# Designing an antibody against a carrier domain

A valine ends the sequence of the target, a carrier domain-containing protein from Actinomycetes, and the third complementarity-determining regions (CDRs) of both antibody chains gather around it. The site also takes in an acidic helix and the target's opening residues.

Target sequence: MTAPALDDWLAEKIAGYLSVTPESVDRDRSLADYGLDSVYAVTLCGEIEDEFGLVVEPTLAWDHPTVNAMSDHLETLLGSGV

Starting antibody Fv: VH: QVQLQESGPGLVKPSETLSLTCTVSGGSIISSNYSWGWIRQPPGKGLEWIGSIGRLGYTFYNPSLKSRVTISVDTSKNQFSLKMNSMTAADTAVYYCARIEVLSSPDDPGRPHAVLLYWGQGTLVTVSS VL: QSALTQPPSVSGAPGQRVAISCTGSSANIGSGGGVHWYQQLPRTAPKLLIYGNSNRLSGVPDRFSGSQSGTSASLVITGLQPEDEADYFCQSRDRSLRAAVFGTGTKVTVL

Computed backbone of the complex, before any changes:
Amino acid sequence: MTAPALDDWLAEKIAGYLSVTPESVDRDRSLADYGLDSVYAVTLCGEIEDEFGLVVEPTLAWDHPTVNAMSDHLETLLGSGV
Amino acid sequence: QVQLQESGPGLVKPSETLSLTCTVSGGSIISSNYSWGWIRQPPGKGLEWIGSIGRLGYTFYNPSLKSRVTISVDTSKNQFSLKMNSMTAADTAVYYCARIEVLSSPDDPGRPHAVLLYWGQGTLVTVSS
Amino acid sequence: QSALTQPPSVSGAPGQRVAISCTGSSANIGSGGGVHWYQQLPRTAPKLLIYGNSNRLSGVPDRFSGSQSGTSASLVITGLQPEDEADYFCQSRDRSLRAAVFGTGTKVTVL
Repeated sequence: MTAPALDDWLAEKIAGYLSVTPESVDRDRSLADYGLDSVYAVTLCGEIEDEFGLVVEPTLAWDHPTVNAMSDHLETLLGSGV
Repeated sequence: QVQLQESGPGLVKPSETLSLTCTVSGGSIISSNYSWGWIRQPPGKGLEWIGSIGRLGYTFYNPSLKSRVTISVDTSKNQFSLKMNSMTAADTAVYYCARIEVLSSPDDPGRPHAVLLYWGQGTLVTVSS
Repeated sequence: QSALTQPPSVSGAPGQRVAISCTGSSANIGSGGGVHWYQQLPRTAPKLLIYGNSNRLSGVPDRFSGSQSGTSASLVITGLQPEDEADYFCQSRDRSLRAAVFGTGTKVTVL
């Protein structure tokens, strides 16, 4: 099995919530600067759990505040971020 | 104490497929806390990451090798395996399996590190006609 | 080829200090994911010494220390011992490759 591209998956999720295209998401820009609120941050944790079977801290979007930072963290938890 | 042991052929003909197995003892491959990796080292040279398999069977591959590599798990035998297609002389190396562990960082607790903590002894694979 | 650059060799007398540099780029060492150091004794598998720039693994002597600044990292061995003669590899995750990259390796010789 080949792992999904987590940064692409995350960018698509973020783009969906912001009603923009995934290509327009700056993956190094703070999610708070995009206006991501705490309700969506919790929703995103649930989607990560459903998709990948990962239990993540509800503080995920604050501790790893960009698409790239979050992807790096999730890849570590999935065993790829050596 | 966990131990890892590589097994497989020491000699592979050019263009053929390498198949290696890593047997895990003293621990379970099913554990959700660990992932399992393959690394190689050409004789007298440095280390090259091949790839890993982790939770739910997700695999991660070095992009330079991705088209030729498959890593899989056999839970009934407590083993994980490497297949590498289209072998050439450049693929001659010592192949290592390893357990990947996620360690906390005392200086930055929100930034854990995935590290190659336990290694097998390595097995030499020579590609020769 | 994305490898981290290390000097091919360094040497010192017993009791001396040696330093091993590891130079990368903004995509790997400079991305802040941490630099790990492995010791490889002759004809053996590598063994983790230091992870996350400066965290010594349990059982590693405190004469080994690591640091990172910018796109470079360093492993320092003080009080050099004959058993420290080995190859040393740095390793970082490269964000653009989404893969581990290892340094070219440094042979430490104890004179």

Every structure here, and every gain, loss or lack of effect, is computed rather than measured. Numbering is sequential along each chain, not by an antibody scheme. Each design is made from the working design, the best so far, and compared with it.

## The light-chain loops

Problem: Light-chain Gly33, in CDR-L1, has no lasting target contact. What does arginine in its place do?

Solution: The edit is predicted to be beneficial and enters the working design. The arginine forms salt bridges with target Asp72 and Glu75 and hydrogen-bonds to the Asp72 backbone, while light-chain Arg93 gives up its bridge to Asp72. Added positive charge probably suits this acidic helix.

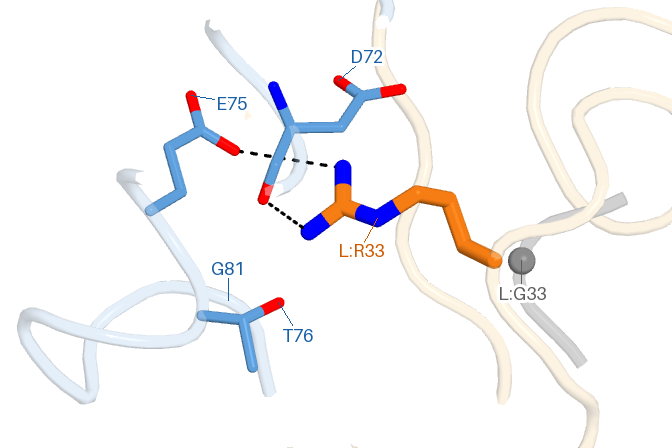
Arginine (orange) in place of light-chain Gly33 (gray), with target Asp72, Glu75, Thr76 and Gly81 (blue). Throughout, dashed lines are the polar contacts of just the one model drawn; the discussion ignores those that don't recur across predictions.

Problem: Light-chain Arg98 forms salt bridges with target Asp7 and Asp8, and light-chain Ala100 rests against target Val82. What if both become leucine?

Solution: The calculation strongly disfavors the pair, which is dropped. No reliable binding arrangement emerges. Lost charge pairing, crowding at Val82 or both could be responsible.

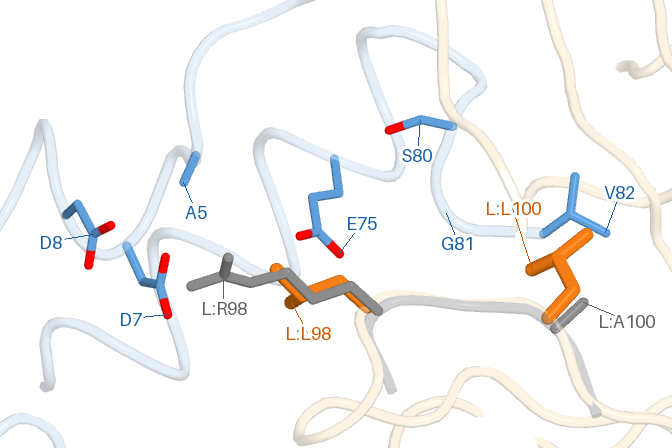
Leucines in place of light-chain Arg98 and Ala100, overlaid on the earlier pose, with target Asp7, Asp8 and Val82.

## CDR-H2 beside target Leu78 and Phe52

Problem: Heavy-chain Gly54 makes no consistent target contact. How does alanine fare there?

Solution: It is predicted to be neutral and is not kept. The new methyl group meets target Leu78, but losses elsewhere, including heavy-chain Ala114 against target Thr76, may offset this.

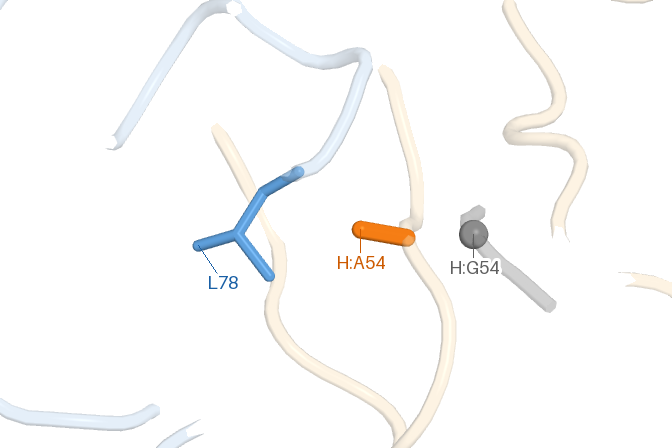
Alanine in place of heavy-chain Gly54, with target Leu78.

Problem: Heavy-chain Leu56 only grazes target Met1 and Phe52. What about asparagine in its place?

Solution: The edit is expected neither to help nor to hurt, so the working design stands. Asparagine hydrogen-bonds to the Phe52 backbone, while light-chain Arg33 loses its hydrogen bond to target Asp72, perhaps an even trade.

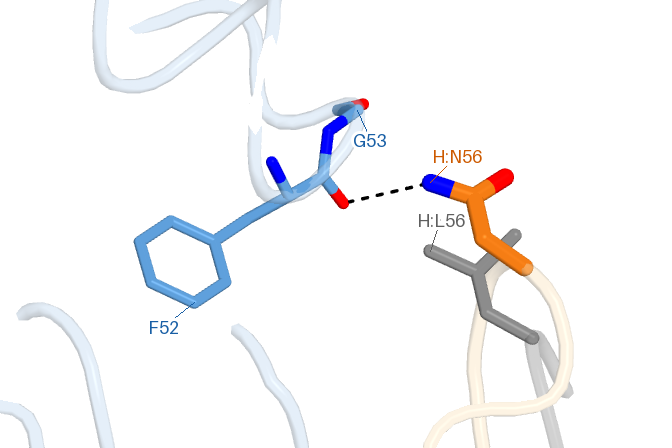
Asparagine in place of heavy-chain Leu56, with target Phe52 and Gly53.

## The arginines of CDR-L3

Problem: Light-chain Arg95 lies against target Asn68 and forms a salt bridge with target Asp72. What happens with tyrosine in its place?

Solution: The edit is predicted to be deleterious, and arginine stays. Tyrosine touches Asp72 but cannot pair with its charge. That likely matters, even though other light-chain arginines gain salt bridges.

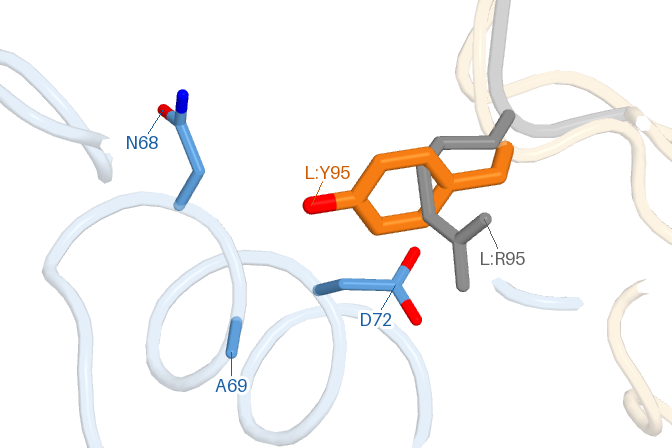
Tyrosine in place of light-chain Arg95, the old binder overlaid on the new pose, with target Asn68, Ala69 and Asp72.

Problem: Light-chain Arg98 pairs with target Asp7 and Asp8 but sits near the positive target Arg27. How does asparagine compare?

Solution: It is expected to hurt and is set aside. The shorter, uncharged side chain keeps no hold on the target. The lost salt bridges seem to outweigh any relief from repulsion.

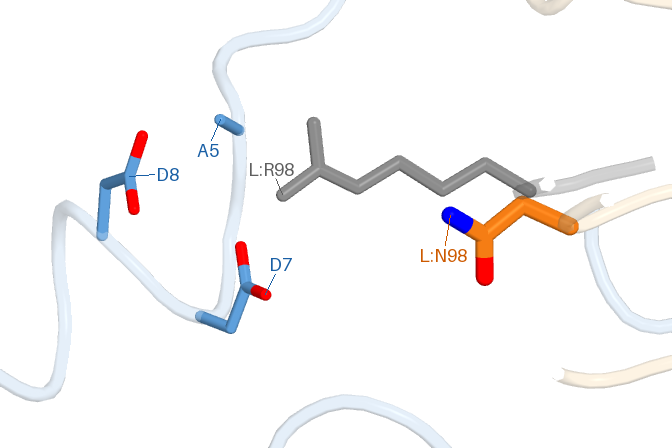
Asparagine in place of light-chain Arg98, with target Ala5, Asp7 and Asp8.

## Around the two ends of the target

Problem: Heavy-chain Ser35, in CDR-H1, hydrogen-bonds to the backbone of target Leu78 and touches target Gly79. What does tyrosine do here?

Solution: The calculation disfavors it, so serine remains. The antibody cannot be placed with confidence, possibly because a ring does not fit so near the target backbone.

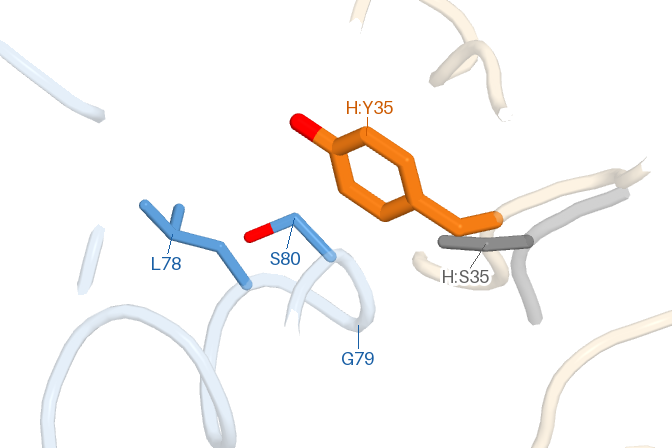
Tyrosine in place of heavy-chain Ser35, with target Leu78, Gly79 and Ser80.

Problem: The heavy chain takes isoleucine in place of Thr59 and Pro112, and arginine in place of Ile100 and Gly110. Thr59 hydrogen-bonds to target Met1, Thr2 and Ala3. In CDR-H3, Pro112 meets target His73 and Thr76, Ile100 meets target Gly79 and Val82, and Gly110 brushes target His64 and His73. What follows?

Solution: The set is expected to hurt and is discarded. Its pose is uncertain. A charge beside nonpolar Val82 is a plausible cause, but no edit is isolated.

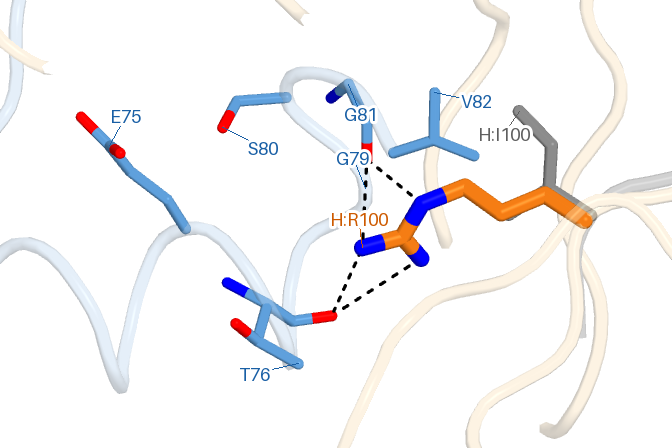
Arginine in place of heavy-chain Ile100, with target Thr76, Gly79 and Val82.

Problem: Heavy-chain Gly57 shares a backbone hydrogen bond with target Met1, and heavy-chain Pro112 lies on target His73 and Thr76. What of glutamine in place of Gly57 with serine in place of Pro112?

Solution: The pair is predicted to be deleterious and is not retained. The antibody shifts, glutamine only skims the target's first residues, and serine loses touch. Heavy-chain Thr59 also loses its bonds to Met1, and new contacts at target Ser80 and Val82 apparently do not compensate.

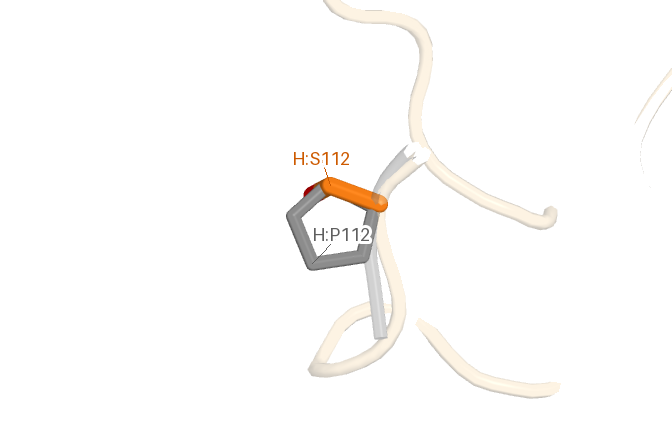
Serine in place of heavy-chain Pro112, with the old binder overlaid on the new pose.

Problem: This design has glycine in place of heavy-chain Ser52, which grazes target Gly79, and methionine in place of heavy-chain Tyr58, which contacts target Met1, Ala3, Glu51 and Phe52. It also has phenylalanine in place of heavy-chain Leu116, which touches target Val82, and threonine in place of light-chain Arg93, which bridges to target Glu75 and contacts target Ser80 through Val82. How does it fare?

Solution: It is strongly disfavored by the calculation and dropped. No dependable pose is found. Several parts of the interface may be disturbed at once, so the blame cannot be assigned.

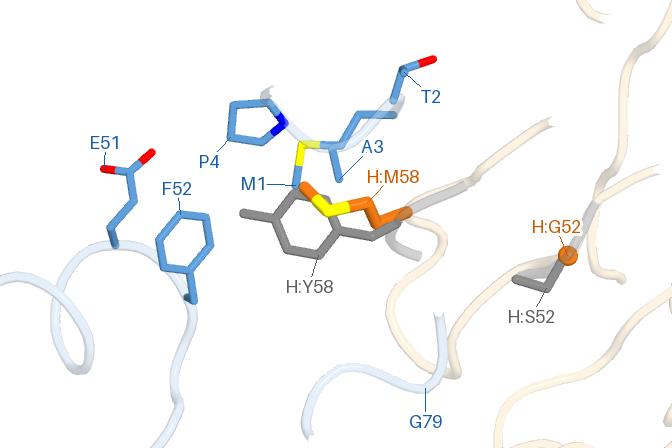
Methionine in place of heavy-chain Tyr58 and glycine in place of heavy-chain Ser52, overlaid on the earlier pose, with target Met1, Ala3, Glu51, Phe52 and Gly79.

Problem: Heavy-chain Tyr61 scarcely reaches target Thr2. What does aspartate in its place do?

Solution: The predicted effect is neutral, and tyrosine stays. Aspartate finds no stable partner on the target, suggesting that this position contributes little.

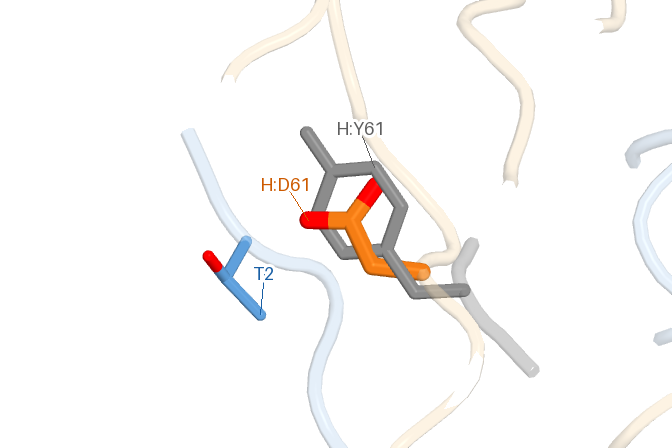
Aspartate in place of heavy-chain Tyr61, with target Thr2.

Problem: Light-chain Ala100 sits against target Val82. What about methionine there?

Solution: The edit is expected to hurt and is left out. The binding arrangement becomes uncertain, as in the design with leucine here. Space beside Val82 is probably limited.

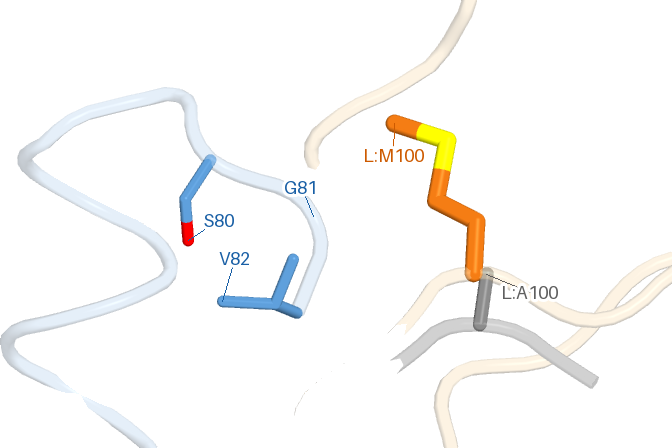
Methionine in place of light-chain Ala100, with target Ser80, Gly81 and Val82.

## Across CDR-H2, CDR-H3 and CDR-L3

Problem: The heavy chain takes valine in place of Ile29, glutamine in place of Arg55, asparagine in place of Leu56 and leucine in place of Pro112. Ile29 and Arg55 have no steady hold on the target, Leu56 grazes target Met1 and Phe52, and Pro112 rests on target His73 and Thr76. What is the result?

Solution: The calculation favors this set, and all four edits join the working design. Glutamine and asparagine hydrogen-bond to the backbones of target Gly53 and Phe52, respectively. Leucine lightly touches target His73, Thr76 and Leu77, and valine makes no lasting contact. Amides may suit the exposed backbone, but asparagine alone is predicted to be neutral, and no single edit can take the credit.

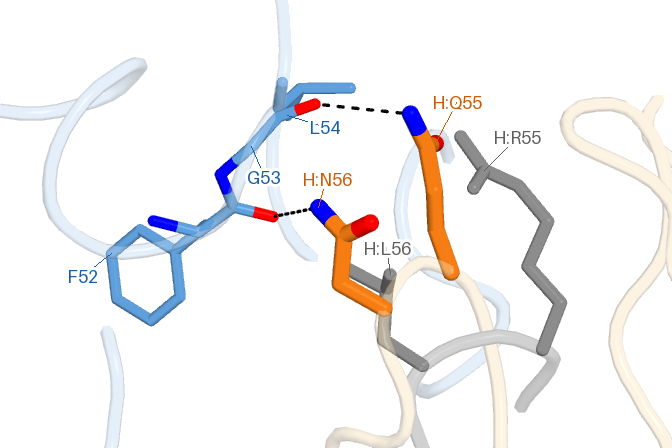
Glutamine and asparagine in place of heavy-chain Arg55 and Leu56, with target Phe52, Gly53 and Leu54.

Problem: Heavy-chain Val102 touches target Thr76, while light-chain Arg98 contacts target Ala5, Asp7 and Asp8. What of asparagine in place of Val102 with serine in place of Arg98?

Solution: Together they are predicted to be neutral and are not adopted. Serine loses the salt bridges, while asparagine stays against Thr76 and bonds to its backbone. That bond and new packing at target Leu78 and Gly79 may balance the loss.

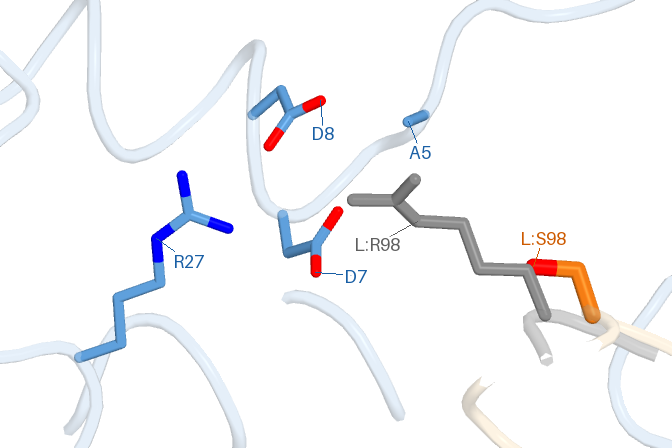
Serine in place of light-chain Arg98, with target Ala5, Asp7, Asp8 and Arg27.

Problem: The heavy chain takes tyrosine in place of Gln55 and Phe60, glutamine in place of Val102 and histidine in place of Ala114. Gln55 bonds to target Gly53, and Phe60 lies against target Ala3, Leu78 and Ser80. Val102 and Ala114 meet target Thr76, and Ala114 also meets target Val82. What happens?

Solution: The design is expected to hurt greatly and is discarded. Heavy-chain Tyr55 loses the Gly53 bond, and heavy-chain Tyr60 loses Leu78. Yet glutamine bonds to the Thr76 backbone, and histidine adds contact with target Gly79 and Gly81. These mixed changes do not explain so large a drop.

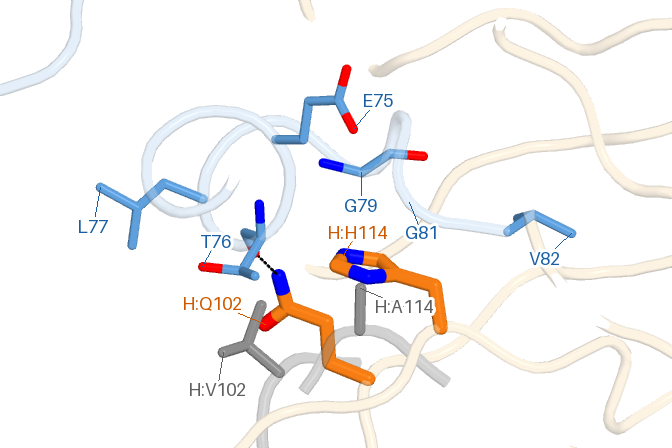
Histidine and glutamine in place of heavy-chain Ala114 and Val102, with target Thr76, Gly79, Gly81 and Val82.

Problem: The heavy chain takes isoleucine in place of Thr59 and Leu116, alanine in place of Phe60 and histidine in place of Tyr61. Thr59 shares a backbone bond with target Ala3, Leu116 meets target Val82, Phe60 covers target Ala3, Leu78 and Ser80, and Tyr61 touches target Thr2. How does this compare?

Solution: The calculation finds little difference, and the working design stands. Heavy-chain Ile59 and His61 lose contact, alanine keeps only Ser80, and heavy-chain Ile116 still meets Val82. Heavy-chain Tyr58 now reaches Leu78, perhaps covering for the missing ring.

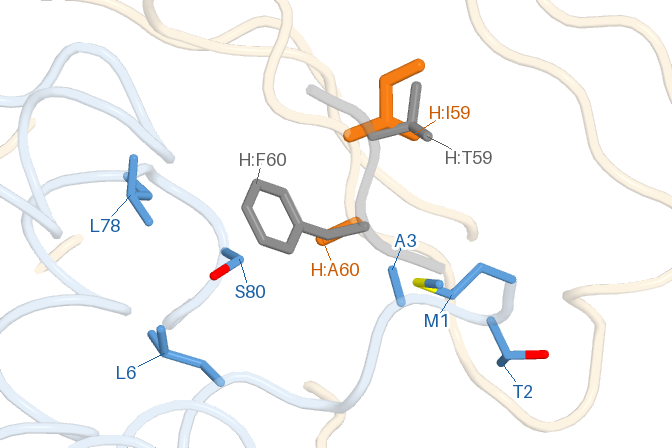
Alanine and isoleucine in place of heavy-chain Phe60 and Thr59, with target Thr2, Ala3, Leu78 and Ser80.

Problem: Neither heavy-chain Gly54 nor heavy-chain Glu101 consistently touches the target. What of alanine in place of Gly54 with aspartate in place of Glu101?

Solution: The pair is predicted to be highly beneficial and is carried forward. Alanine meets target Leu78, aspartate stays off the target, and heavy-chain Tyr58 gains target Pro4 and bonds to the side chain of target Glu51 instead of its backbone. Since alanine alone is predicted to be neutral in an earlier design, the gain may depend on aspartate reshaping CDR-H3 or on the edits adopted in between. The contacts do not settle this.

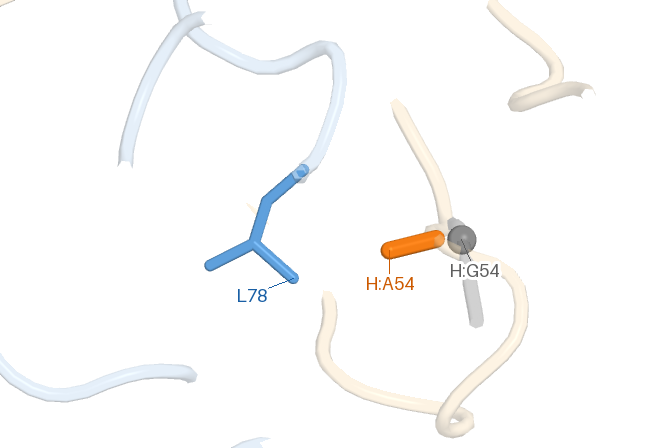
Alanine in place of heavy-chain Gly54, with target Leu78.

Problem: Light-chain Arg98 still touches target Ala5 and pairs with target Asp7 and Asp8. What does phenylalanine do there?

Solution: It is disfavored by the calculation, and arginine stays. The ring only brushes target Glu75, and light-chain Arg93 and Ala100 lose target Val82. As with asparagine, uncompensated loss of the salt bridges is the likely cost.

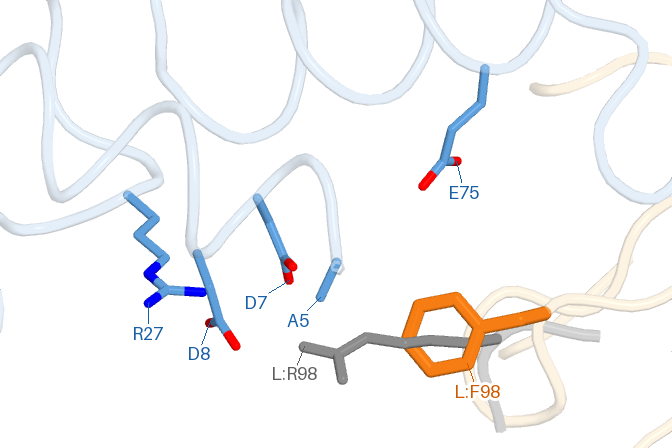
Phenylalanine in place of light-chain Arg98, with target Asp7, Asp8, Arg27 and Glu75.

## The whole interface

The best design is the one that adds heavy-chain Ala54 and Asp101, and the calculation favors it strongly over the start. It also carries light-chain Arg33 and heavy-chain Val29, Gln55, Asn56 and Leu112, and its interface is modelled with confidence.

Final sequence: VH: QVQLQESGPGLVKPSETLSLTCTVSGGSVISSNYSWGWIRQPPGKGLEWIGSIAQNGYTFYNPSLKSRVTISVDTSKNQFSLKMNSMTAADTAVYYCARIDVLSSPDDPGRLHAVLLYWGQGTLVTVSS VL: QSALTQPPSVSGAPGQRVAISCTGSSANIGSGRGVHWYQQLPRTAPKLLIYGNSNRLSGVPDRFSGSQSGTSASLVITGLQPEDEADYFCQSRDRSLRAAVFGTGTKVTVL

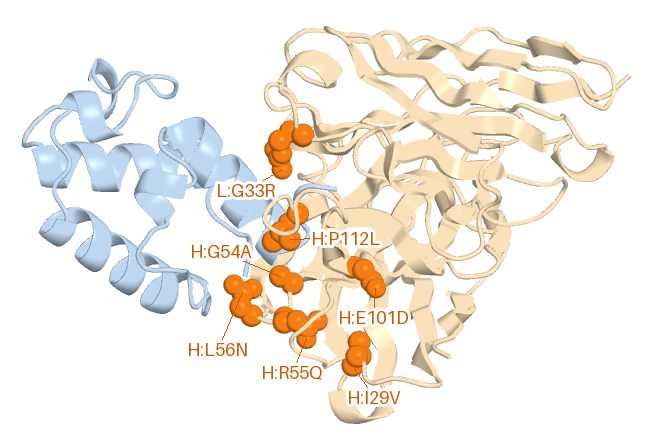
The final complex, with the target pale blue, the binder pale orange and side chains that differ from the start as orange spheres.

The predictions favor positive charge opposite the target's acids: light-chain Arg33, Arg93 and Arg95 at target Asp72 and Glu75, and light-chain Arg98 at target Asp7 and Asp8. Around target Val82 they favor a close aliphatic fit from heavy-chain Ile100, Ala114 and Leu116 and light-chain Ala100.

In the favored design, heavy-chain Tyr58 lies across the target's opening residues and Phe52, heavy-chain Asn56 bonds to the target backbone, and the small heavy-chain Ser35 and Ala54 sit at target Leu78. Support for Asn56 and Ala54 comes only from combinations, while heavy-chain positions 59 to 61 appear to tolerate some change.

The predictions argue against bulk at heavy-chain 35 or light-chain 100, and against removing the charge at light-chain 95 or 98 without a compensating gain.